The target is a stress-response A/B barrel domain-containing protein from Actinomycetes, possibly a single domain of it: MTIRHIVLFKLKSGIEPDDPRVLSAMAMSRSHGKHIDEIQEWWAGPDVSRRDISYDFAVEGVFADMDAVARYAVHAHHQQGVALWRELATWVVVDLDERFAAQETD

The starting binder is a 117-residue nanobody: QVQLQESGGGLVQPGGSLRLSCAASGSSFSIKDAGWYRQAPGKQREPVAISLEGGILFYAEPVKGRFTISRDNAQNKVYLQMNSLKPEDTAVYYCWLLLRGDSKGSWGQGTQVTVSS

Co-folded model of the target and the binder:
């Protein structure tokens, strides 16, 4: 079951989007796609809408299955990203079955 | 008010080395987080290396294995050892420090590094 992994990051109070630590964390997250073999497709970027309900940064990846997501989660390169973000942001995650992610049913 | 002073920039041939230094004054608080950033002509300022509290390090891809960030917390100094320099490393290098007790970090004025034959 191919998985679309989506993470939304929200900067903690007092942390600005142009904080140098945030820039480094975003760069690290952006680079995961070329360093972690489990990642089949990878997108990362900052929010441009700047609404009150907006998050600040997002990553999105495609994985072969949930076992691949689990190996990605503990991969050293990913864990370095987690360490950079830990004091800067909180985040939320959804993992979707890619075959059914856009389907609608009545 | 924290004041930062960079030093150690200059002109060097490809393959050479430089050591940048950044010293903080105007505060008795120690360094919490520190980093080095660079800006080449016509480009945006980009991360080079960062050292967070707890020994957490980040290096940008182009500099991994060649550059080393280090710090001397007793002297409130941060260093960037740059080895195997390439023309692509030519930029103004800025230090950034966040001291304990401050809510916002400070930038240095920048030091020019030029790698040319």
């Amino acid at each position: 079951m191919t998985i679309r992994h989506i993470v939304l990051f929200k900067l903690k109070s007092g942390i600005e989007p142009d904080d140098p630590r945030v820039l480094s964390a975003m760069a690290m997250s952006r680079s995961h796609g070329k360093h972690i073999d489990e990642i089949q497709e990878w997108w990362a970027g900052p929010d441009v809408s700047r609404r009150d309900i907006s998050y600040d940064f997002a990553v999105e990846g495609v994985f072969a299955d949930m076992d691949a997501v689990a190996r990605y989660a503990v991969h050293a390169h990913h864990q370095q990203g987690v360490a950079l973000w830990r004091e800067l942001a909180t985040w939320v995650v959804v993992d979707l079955d890619e075959r059914f992610a856009a389907q609608e049913t009545d | 008010q924290v004041q930062l002073q960079e030093s150690g920039g200059g002109l060097v041939q490809p393959g050479g080395s430089l050591r940048l230094s950044c010293a903080a004054s105007g505060s008795s608080f120690s360094i919490k987080d520190a980093g080095w950033y660079r800006q080449a002509p016509g480009k945006q300022r980009e991360p080079v290396a960062i050292s967070l509290e707890g020994g957490i390090l980040f290096y940008a891809e182009p500099v991994k294995g060649r550059f080393t960030i280090s710090r001397d917390n007793a002297q409130n100094k941060v260093y960037l050892q740059m080895n195997s320099l390439k023309p692509e490393d030519t930029a103004v290098y800025y230090c950034w420090l966040l001291l304990r007790g401050d809510s916002k970090g400070s930038w240095g004025q920048g030091t020019q590094v030029t790698v040319s034959s």

The site is mainly helical. One target stretch presents Pro20, Arg21, Leu23, Ser24, Met28 and His35, and another presents Gln80, Ala83, Leu84 and Glu87. The nanobody meets them with its CDR loops and several framework residues. Numbering runs sequentially along each chain and follows no antibody scheme. Every structure, gain, loss and neutral effect described here is a computational estimate, and none is measured.

D33K, in the binder's CDR1, gives a far poorer predicted binder than the starting design. Asp33 lies against the target's Arg21 and forms a salt bridge with it, although it is also near the target's Glu87. With lysine, no reliable bound structure emerges. The likely cost is the lost ion pair, compounded by a positive charge facing the arginine.

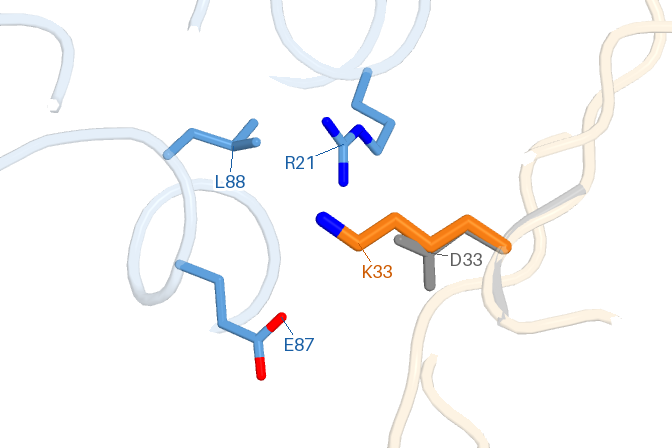
D33K overlaid on the earlier design's pose near target Arg21, Glu87 and Leu88, with the old side chain gray, the new one orange and target residues blue. Each close-up shows one of several predicted models, with close polar atoms joined by dashes; the text goes by what most predictions agree on, which may be fewer bonds.

L52F and E53R, made together in CDR2, score far below the starting design. Leu52 rests on the target's Arg21 and Leu84, while Glu53 sits near the like-charged target Glu87. Reversing that charge could remove a repulsion, yet the variant cannot be placed with confidence. The aromatic ring, the arginine or both may be responsible.

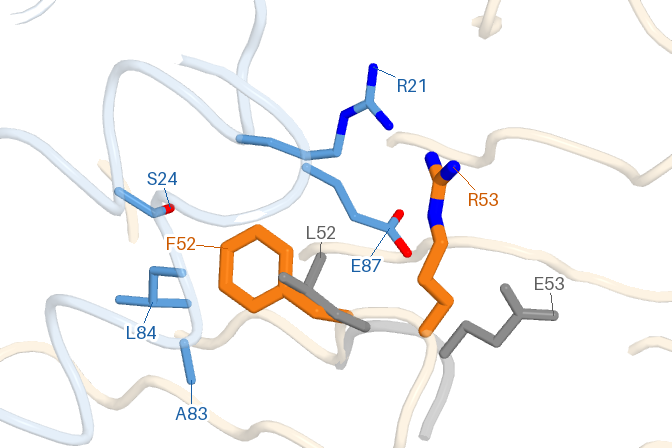
L52F and E53R overlaid on the earlier pose, with target Arg21, Leu84 and Glu87.

A34V, at the edge of CDR1, ranks higher and becomes the running best. Neither alanine nor valine makes steady contact with the target, so the contacts do not explain the gain. The branched side chain may support the nanobody's own structure next to Asp33.

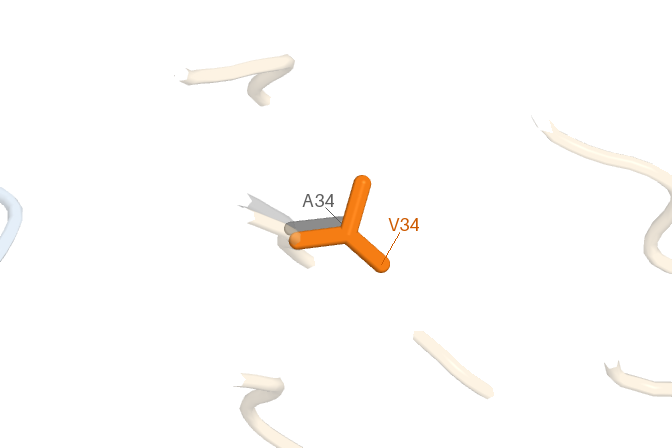
A34V, with no target residue near enough to draw.

S103K, in CDR3, scores about level with the running best and is not kept. Serine grazes the target's Gly14, and lysine only brushes target Ser13, Gly14 and Arg21. This position seems too peripheral for the added length and charge to matter.

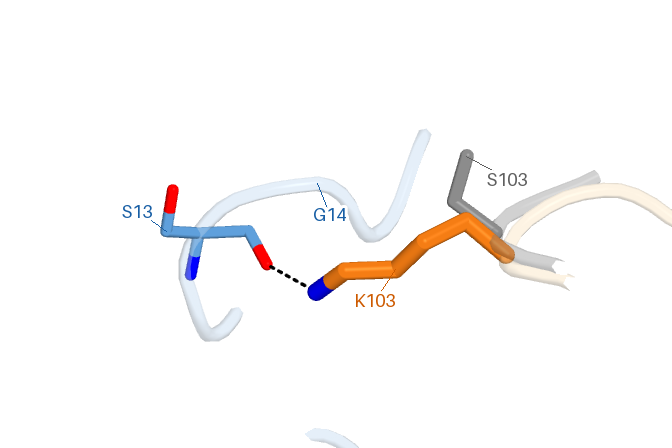
S103K beside target Ser13 and Gly14.

F58N, in CDR2, comes out ahead in the prediction and joins Val34 in the running best. Phenylalanine spreads across the target's Ser24, Ala27, Met28 and Leu84, whereas asparagine keeps only Leu84. Meanwhile, the binder's framework Glu61 gains a hydrogen bond to target His77. A smaller polar residue may let this side of the nanobody settle more comfortably, despite covering less surface.

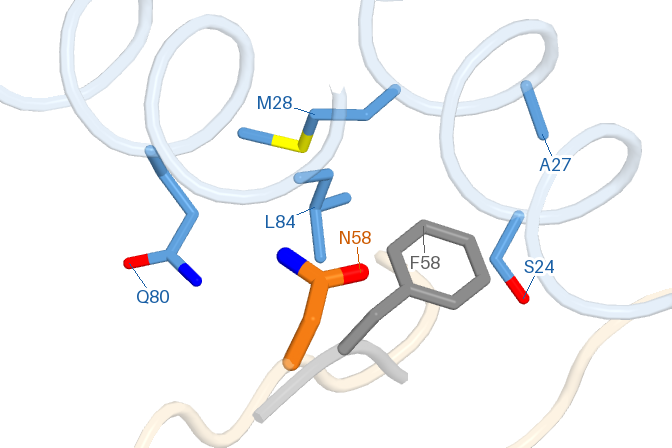
F58N among target Ser24, Ala27, Met28, Gln80 and Leu84.

The CDR2 pair L52W and N58S ranks far lower than the running best. Beforehand, Leu52 leans on target Arg21 and Asn58 on target Leu84; afterwards, the binding arrangement is uncertain. Both variants with an aromatic residue at 52 fare badly, suggesting limited room there, but each carries a second substitution that could be the cause.

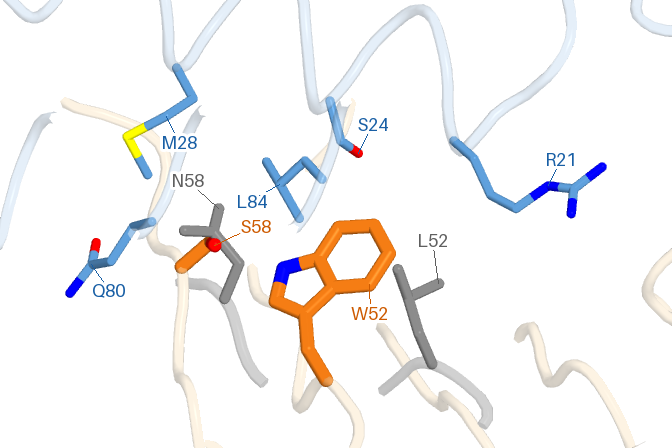
L52W and N58S with target Arg21, Met28, Gln80 and Leu84.

Combining L57I with N58F, also in CDR2, yields a poorer predicted binder. Position 57 keeps its backbone hydrogen bond to target Gln80. The restored phenylalanine regains its broad footprint, and the binder's Glu61 and Leu98 reach target Ser31 and Arg21, respectively. However, Glu61 loses its bond to target His77, and Asp33 fits less closely against target Arg21. This agrees with the earlier preference for asparagine, though Ile57 may contribute.

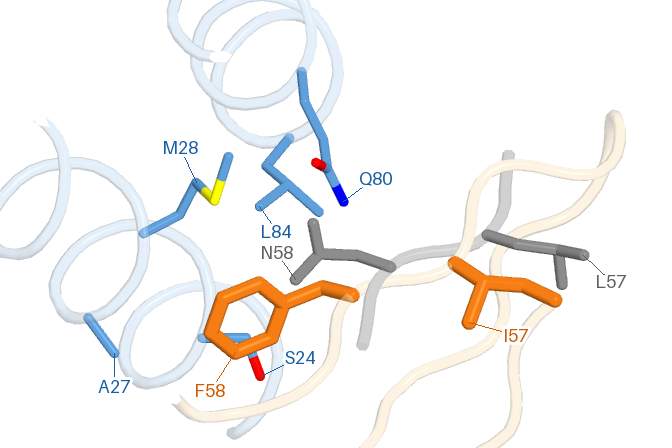
N58F and L57I near target Ser24, Met28, Gln80 and Leu84.

K32Y, in CDR1, scores below the running best. Lys32 forms a salt bridge with target Glu87 while tolerating the nearby positive charge of target Arg21. Tyrosine finds no steady partner, and the binder's Leu57 also loses its backbone bond to target Gln80. The lysine's attraction to the glutamate appears to outweigh its repulsion from the arginine.

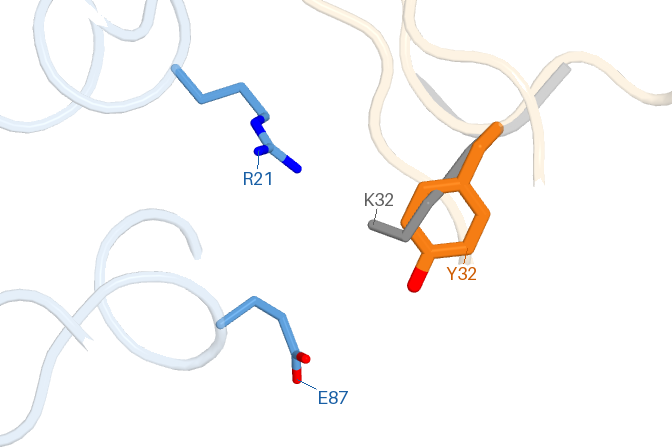
K32Y beside target Arg21 and Glu87.

D33Y in CDR1, together with W96Y in CDR3, comes out far behind in the prediction. Tyr33 still touches target Arg21 and adds a hydrogen bond to target Ser24, but the salt bridge is gone. Trp96 covers both Pro20 and Arg21 of the target, while Tyr96 covers only the proline. The binder's Leu52 also leaves that arginine, although Leu98 moves against it. Either substitution could be weakening the hold on Arg21.

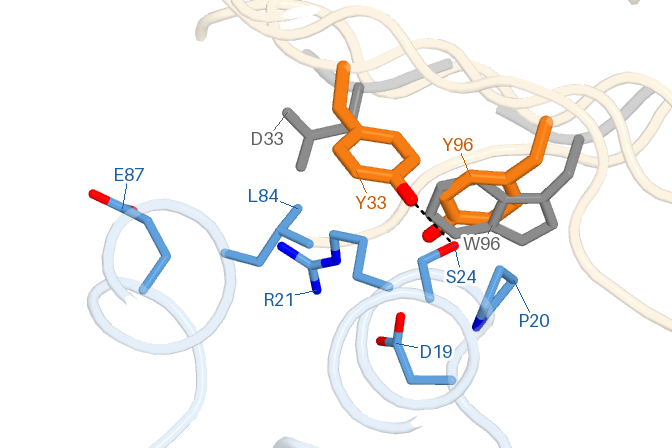
D33Y and W96Y around target Pro20, Arg21, Ser24 and Glu87.

With N58I in CDR2 and S103T in CDR3, the variant ranks lower. Isoleucine adds target Gln80 to the existing Leu84 contact, and threonine merely skims target Asp19 in place of Gly14. Elsewhere, the binder's Asp33 and Leu52 lose close contact with target Arg21, and Ile50 with target Ser24. Since 103 is peripheral, the branched isoleucine is the likelier cause, but it is not tested alone.

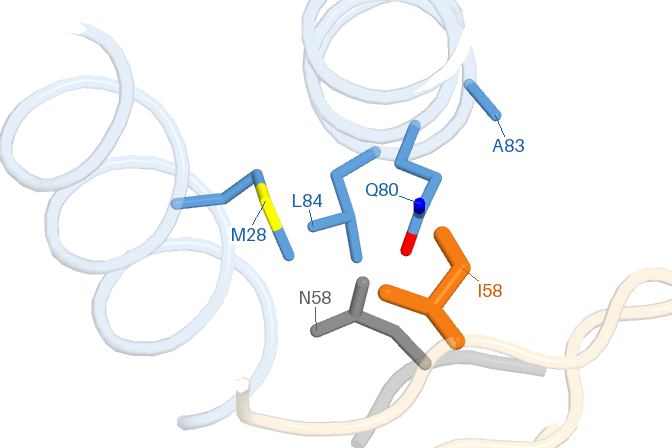
N58I near target Met28, Gln80, Ala83 and Leu84.

W96F, in CDR3, is a far poorer predicted binder. Tryptophan's double ring spans target Pro20 and Arg21, both natural partners for a broad aromatic face. Phenylalanine leaves the complex without a dependable placement. Together with the shrunken footprint of tyrosine here, this suggests that a single ring is too small for the job.

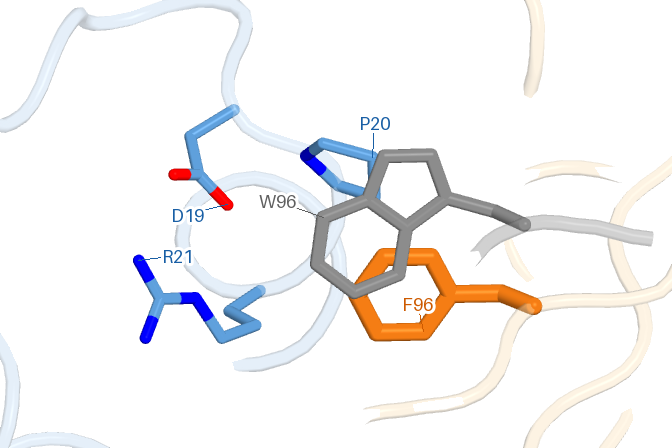
W96F beside target Asp19, Pro20 and Arg21.

L98E, in CDR3, scores far below the running best. Leu98 has only glancing contact with target Arg21, and although glutamate could in principle pair with it, no convincing complex results. So light a contact does not explain so large a drop. Leucine may help shape the binder's own surface, and the nearby target Asp19 may also disfavor an acid.

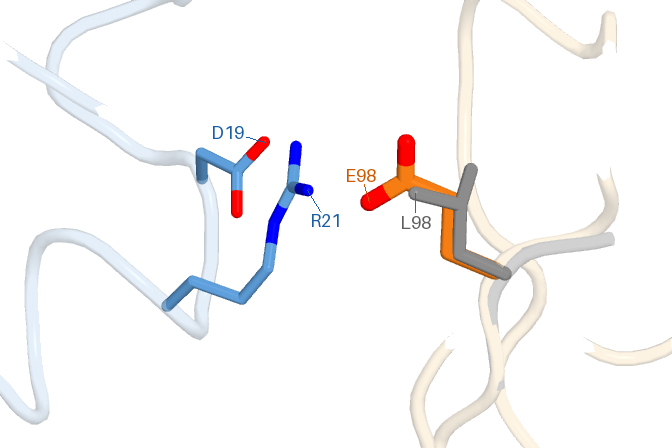
L98E overlaid on the earlier pose, with target Asp19 and Arg21.

N58Y, in CDR2, comes out behind in the prediction. Tyrosine extends beyond target Leu84 to Ser24 and Met28, while the bond from binder Glu61 to target His77 disappears. Phenylalanine shows the same trade, so a ring here probably hinders the fit of the neighboring framework.

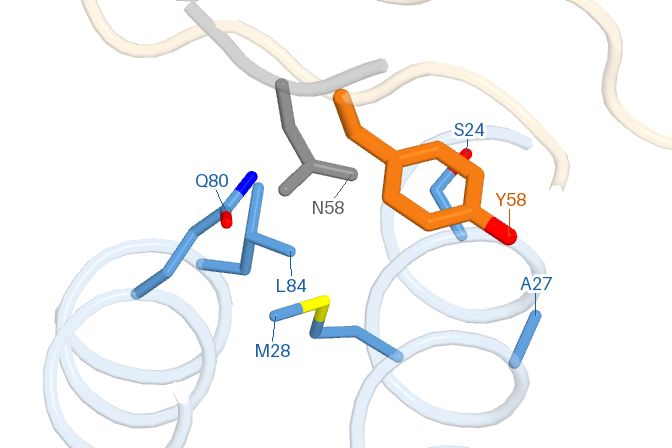
N58Y among target Ser24, Ala27, Met28, Gln80 and Leu84.

D33Y on its own ranks far lower than the running best. The CDR1 tyrosine again trades the salt bridge with target Arg21 for a hydrogen bond to target Ser24. In CDR2, Leu52 loses target Arg21, Leu57 loses its bond to target Gln80, and Asn58 swaps target Leu84 for a bond to Gln80. This substitution is thus enough for a large drop without W96Y. As with lysine, the missing negative charge is the likely reason.

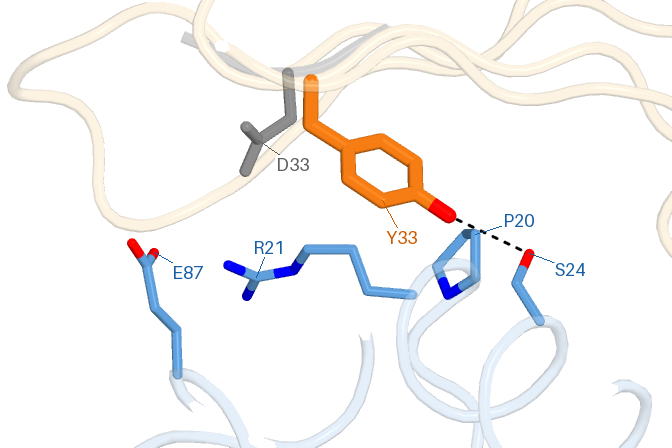
D33Y with target Pro20, Arg21, Ser24 and Glu87.

L57Q, in CDR2, ranks about the same, leaving the running best unchanged. Both residues hydrogen-bond to target Gln80 through the backbone, which plausibly explains why exchanging a hydrophobic side chain for a polar one matters so little.

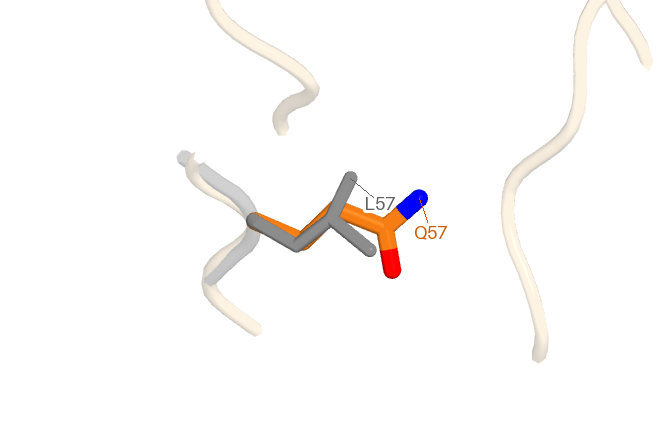
L57Q, with no target residue near enough to draw.

K32R in CDR1 and L98Y in CDR3 together score far below the running best. Lys32 pairs with target Glu87, and Leu98 sits at the fringe of target Arg21. Arginine preserves the charge at 32, yet the variant has no well-defined position on the target. Both replacements are bulkier and may crowd the region around Arg21, but their effects cannot be separated.

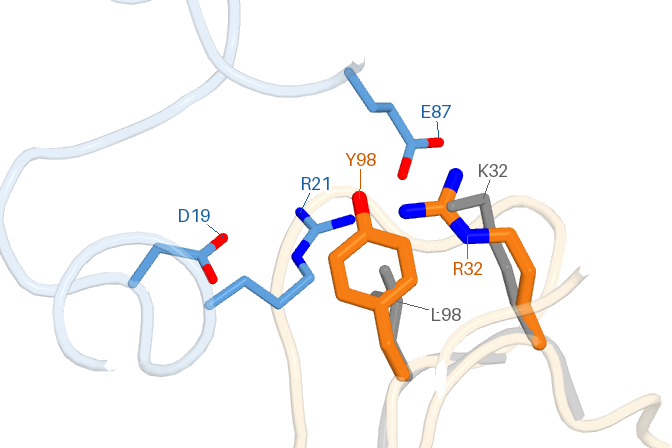
K32R and L98Y overlaid on the earlier pose, with target Asp19, Arg21 and Glu87.

I56V with L57T, both in CDR2, gives a better predicted binder, and the pair enters the running best alongside Val34 and Asn58. Valine keeps isoleucine's contact with target Ala83, and threonine keeps the backbone bond to target Gln80. The binder's Glu53 is no longer close to target Glu87, which may relieve a repulsion. The gain cannot be assigned to either substitution alone.

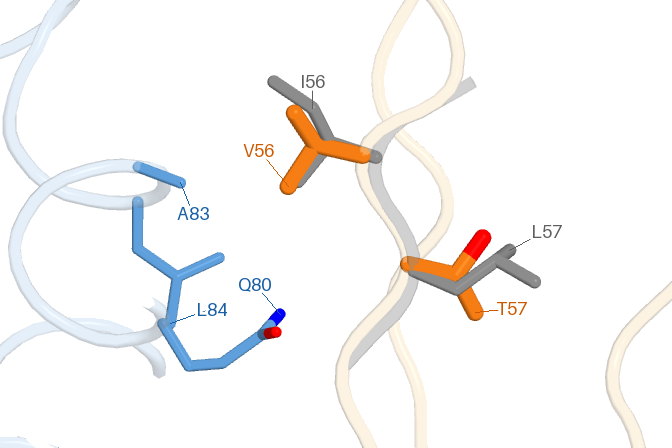
I56V and L57T beside target Gln80, Ala83 and Leu84.

D33Y in CDR1, now paired with I50F in CDR2, ranks lower than the new running best. Tyr33 touches target Arg21 and Leu84 and bonds to Ser24, again without the salt bridge. Phe50 keeps target Ser24 but exchanges Arg21 for Leu84. The binder's Val56 shifts from target Ala83 to Gln80, while Asn58 and Lys64 reach target Met28 and His35, respectively. The drop is milder than for D33Y alone, but the background differs, so Phe50 cannot be credited.

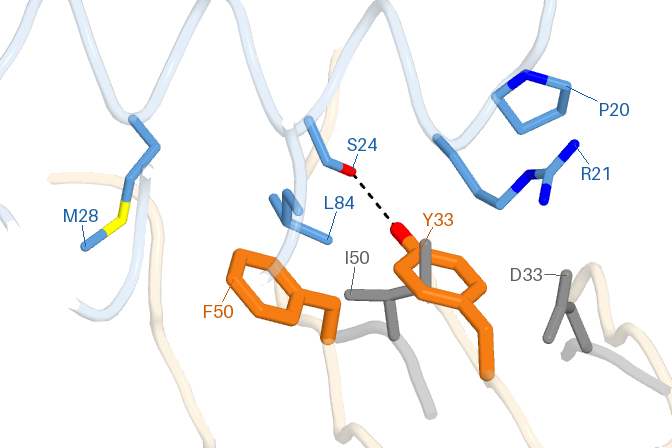
D33Y and I50F among target Arg21, Ser24, Met28 and Leu84.

V56M, in CDR2, comes out behind in the prediction. Methionine reaches beyond target Ala83 to Gln80 and Leu84, but the binder's Leu52 loses its contact with target Arg21. The longer side chain may gain surface at the price of nudging the loop out of place.

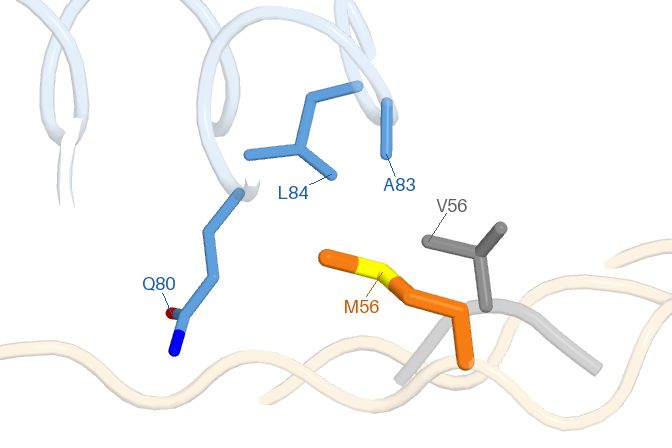
V56M against target Gln80, Ala83 and Leu84.

The best design overall carries A34V, I56V, L57T and F58N, and it ranks far higher than the start, with a confidently predicted interface: QVQLQESGGGLVQPGGSLRLSCAASGSSFSIKDVGWYRQAPGKQREPVAISLEGGVTNYAEPVKGRFTISRDNAQNKVYLQMNSLKPEDTAVYYCWLLLRGDSKGSWGQGTQVTVSS

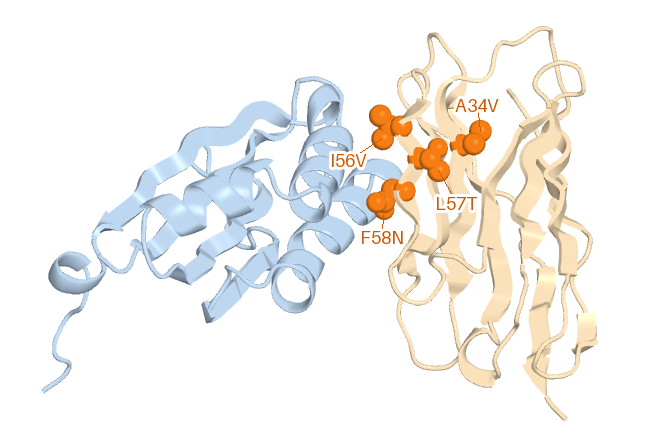
The final complex, with the target pale blue, the binder pale orange and the side chains that differ from the start as orange spheres.

The predictions favor a binder built around the target's Pro20 and Arg21, with aspartate at 33 for the salt bridge and tryptophan at 96 to cover both residues. They also favor lysine at 32, facing target Glu87. Ile50, Leu52 and Leu98 are best retained, although the first two are only changed in combinations. The framework's Tyr37, Pro47 and Trp107 add contacts along the target's Pro20 helix and remain untested.

Near the target's Gln80, Ala83 and Leu84, the predictions favor compact side chains: valine at 56 together with threonine at 57, and asparagine at 58, with binder Glu61 bonding to target His77. Valine is preferred to alanine at 34 despite having no steady target contact, while 57 and 103 tolerate some variety. The changes to avoid are removing the charge at 32 or 33, shrinking the ring at 96, placing an acid at 98, and adding bulk at 56 or 58 simply to touch more of the target.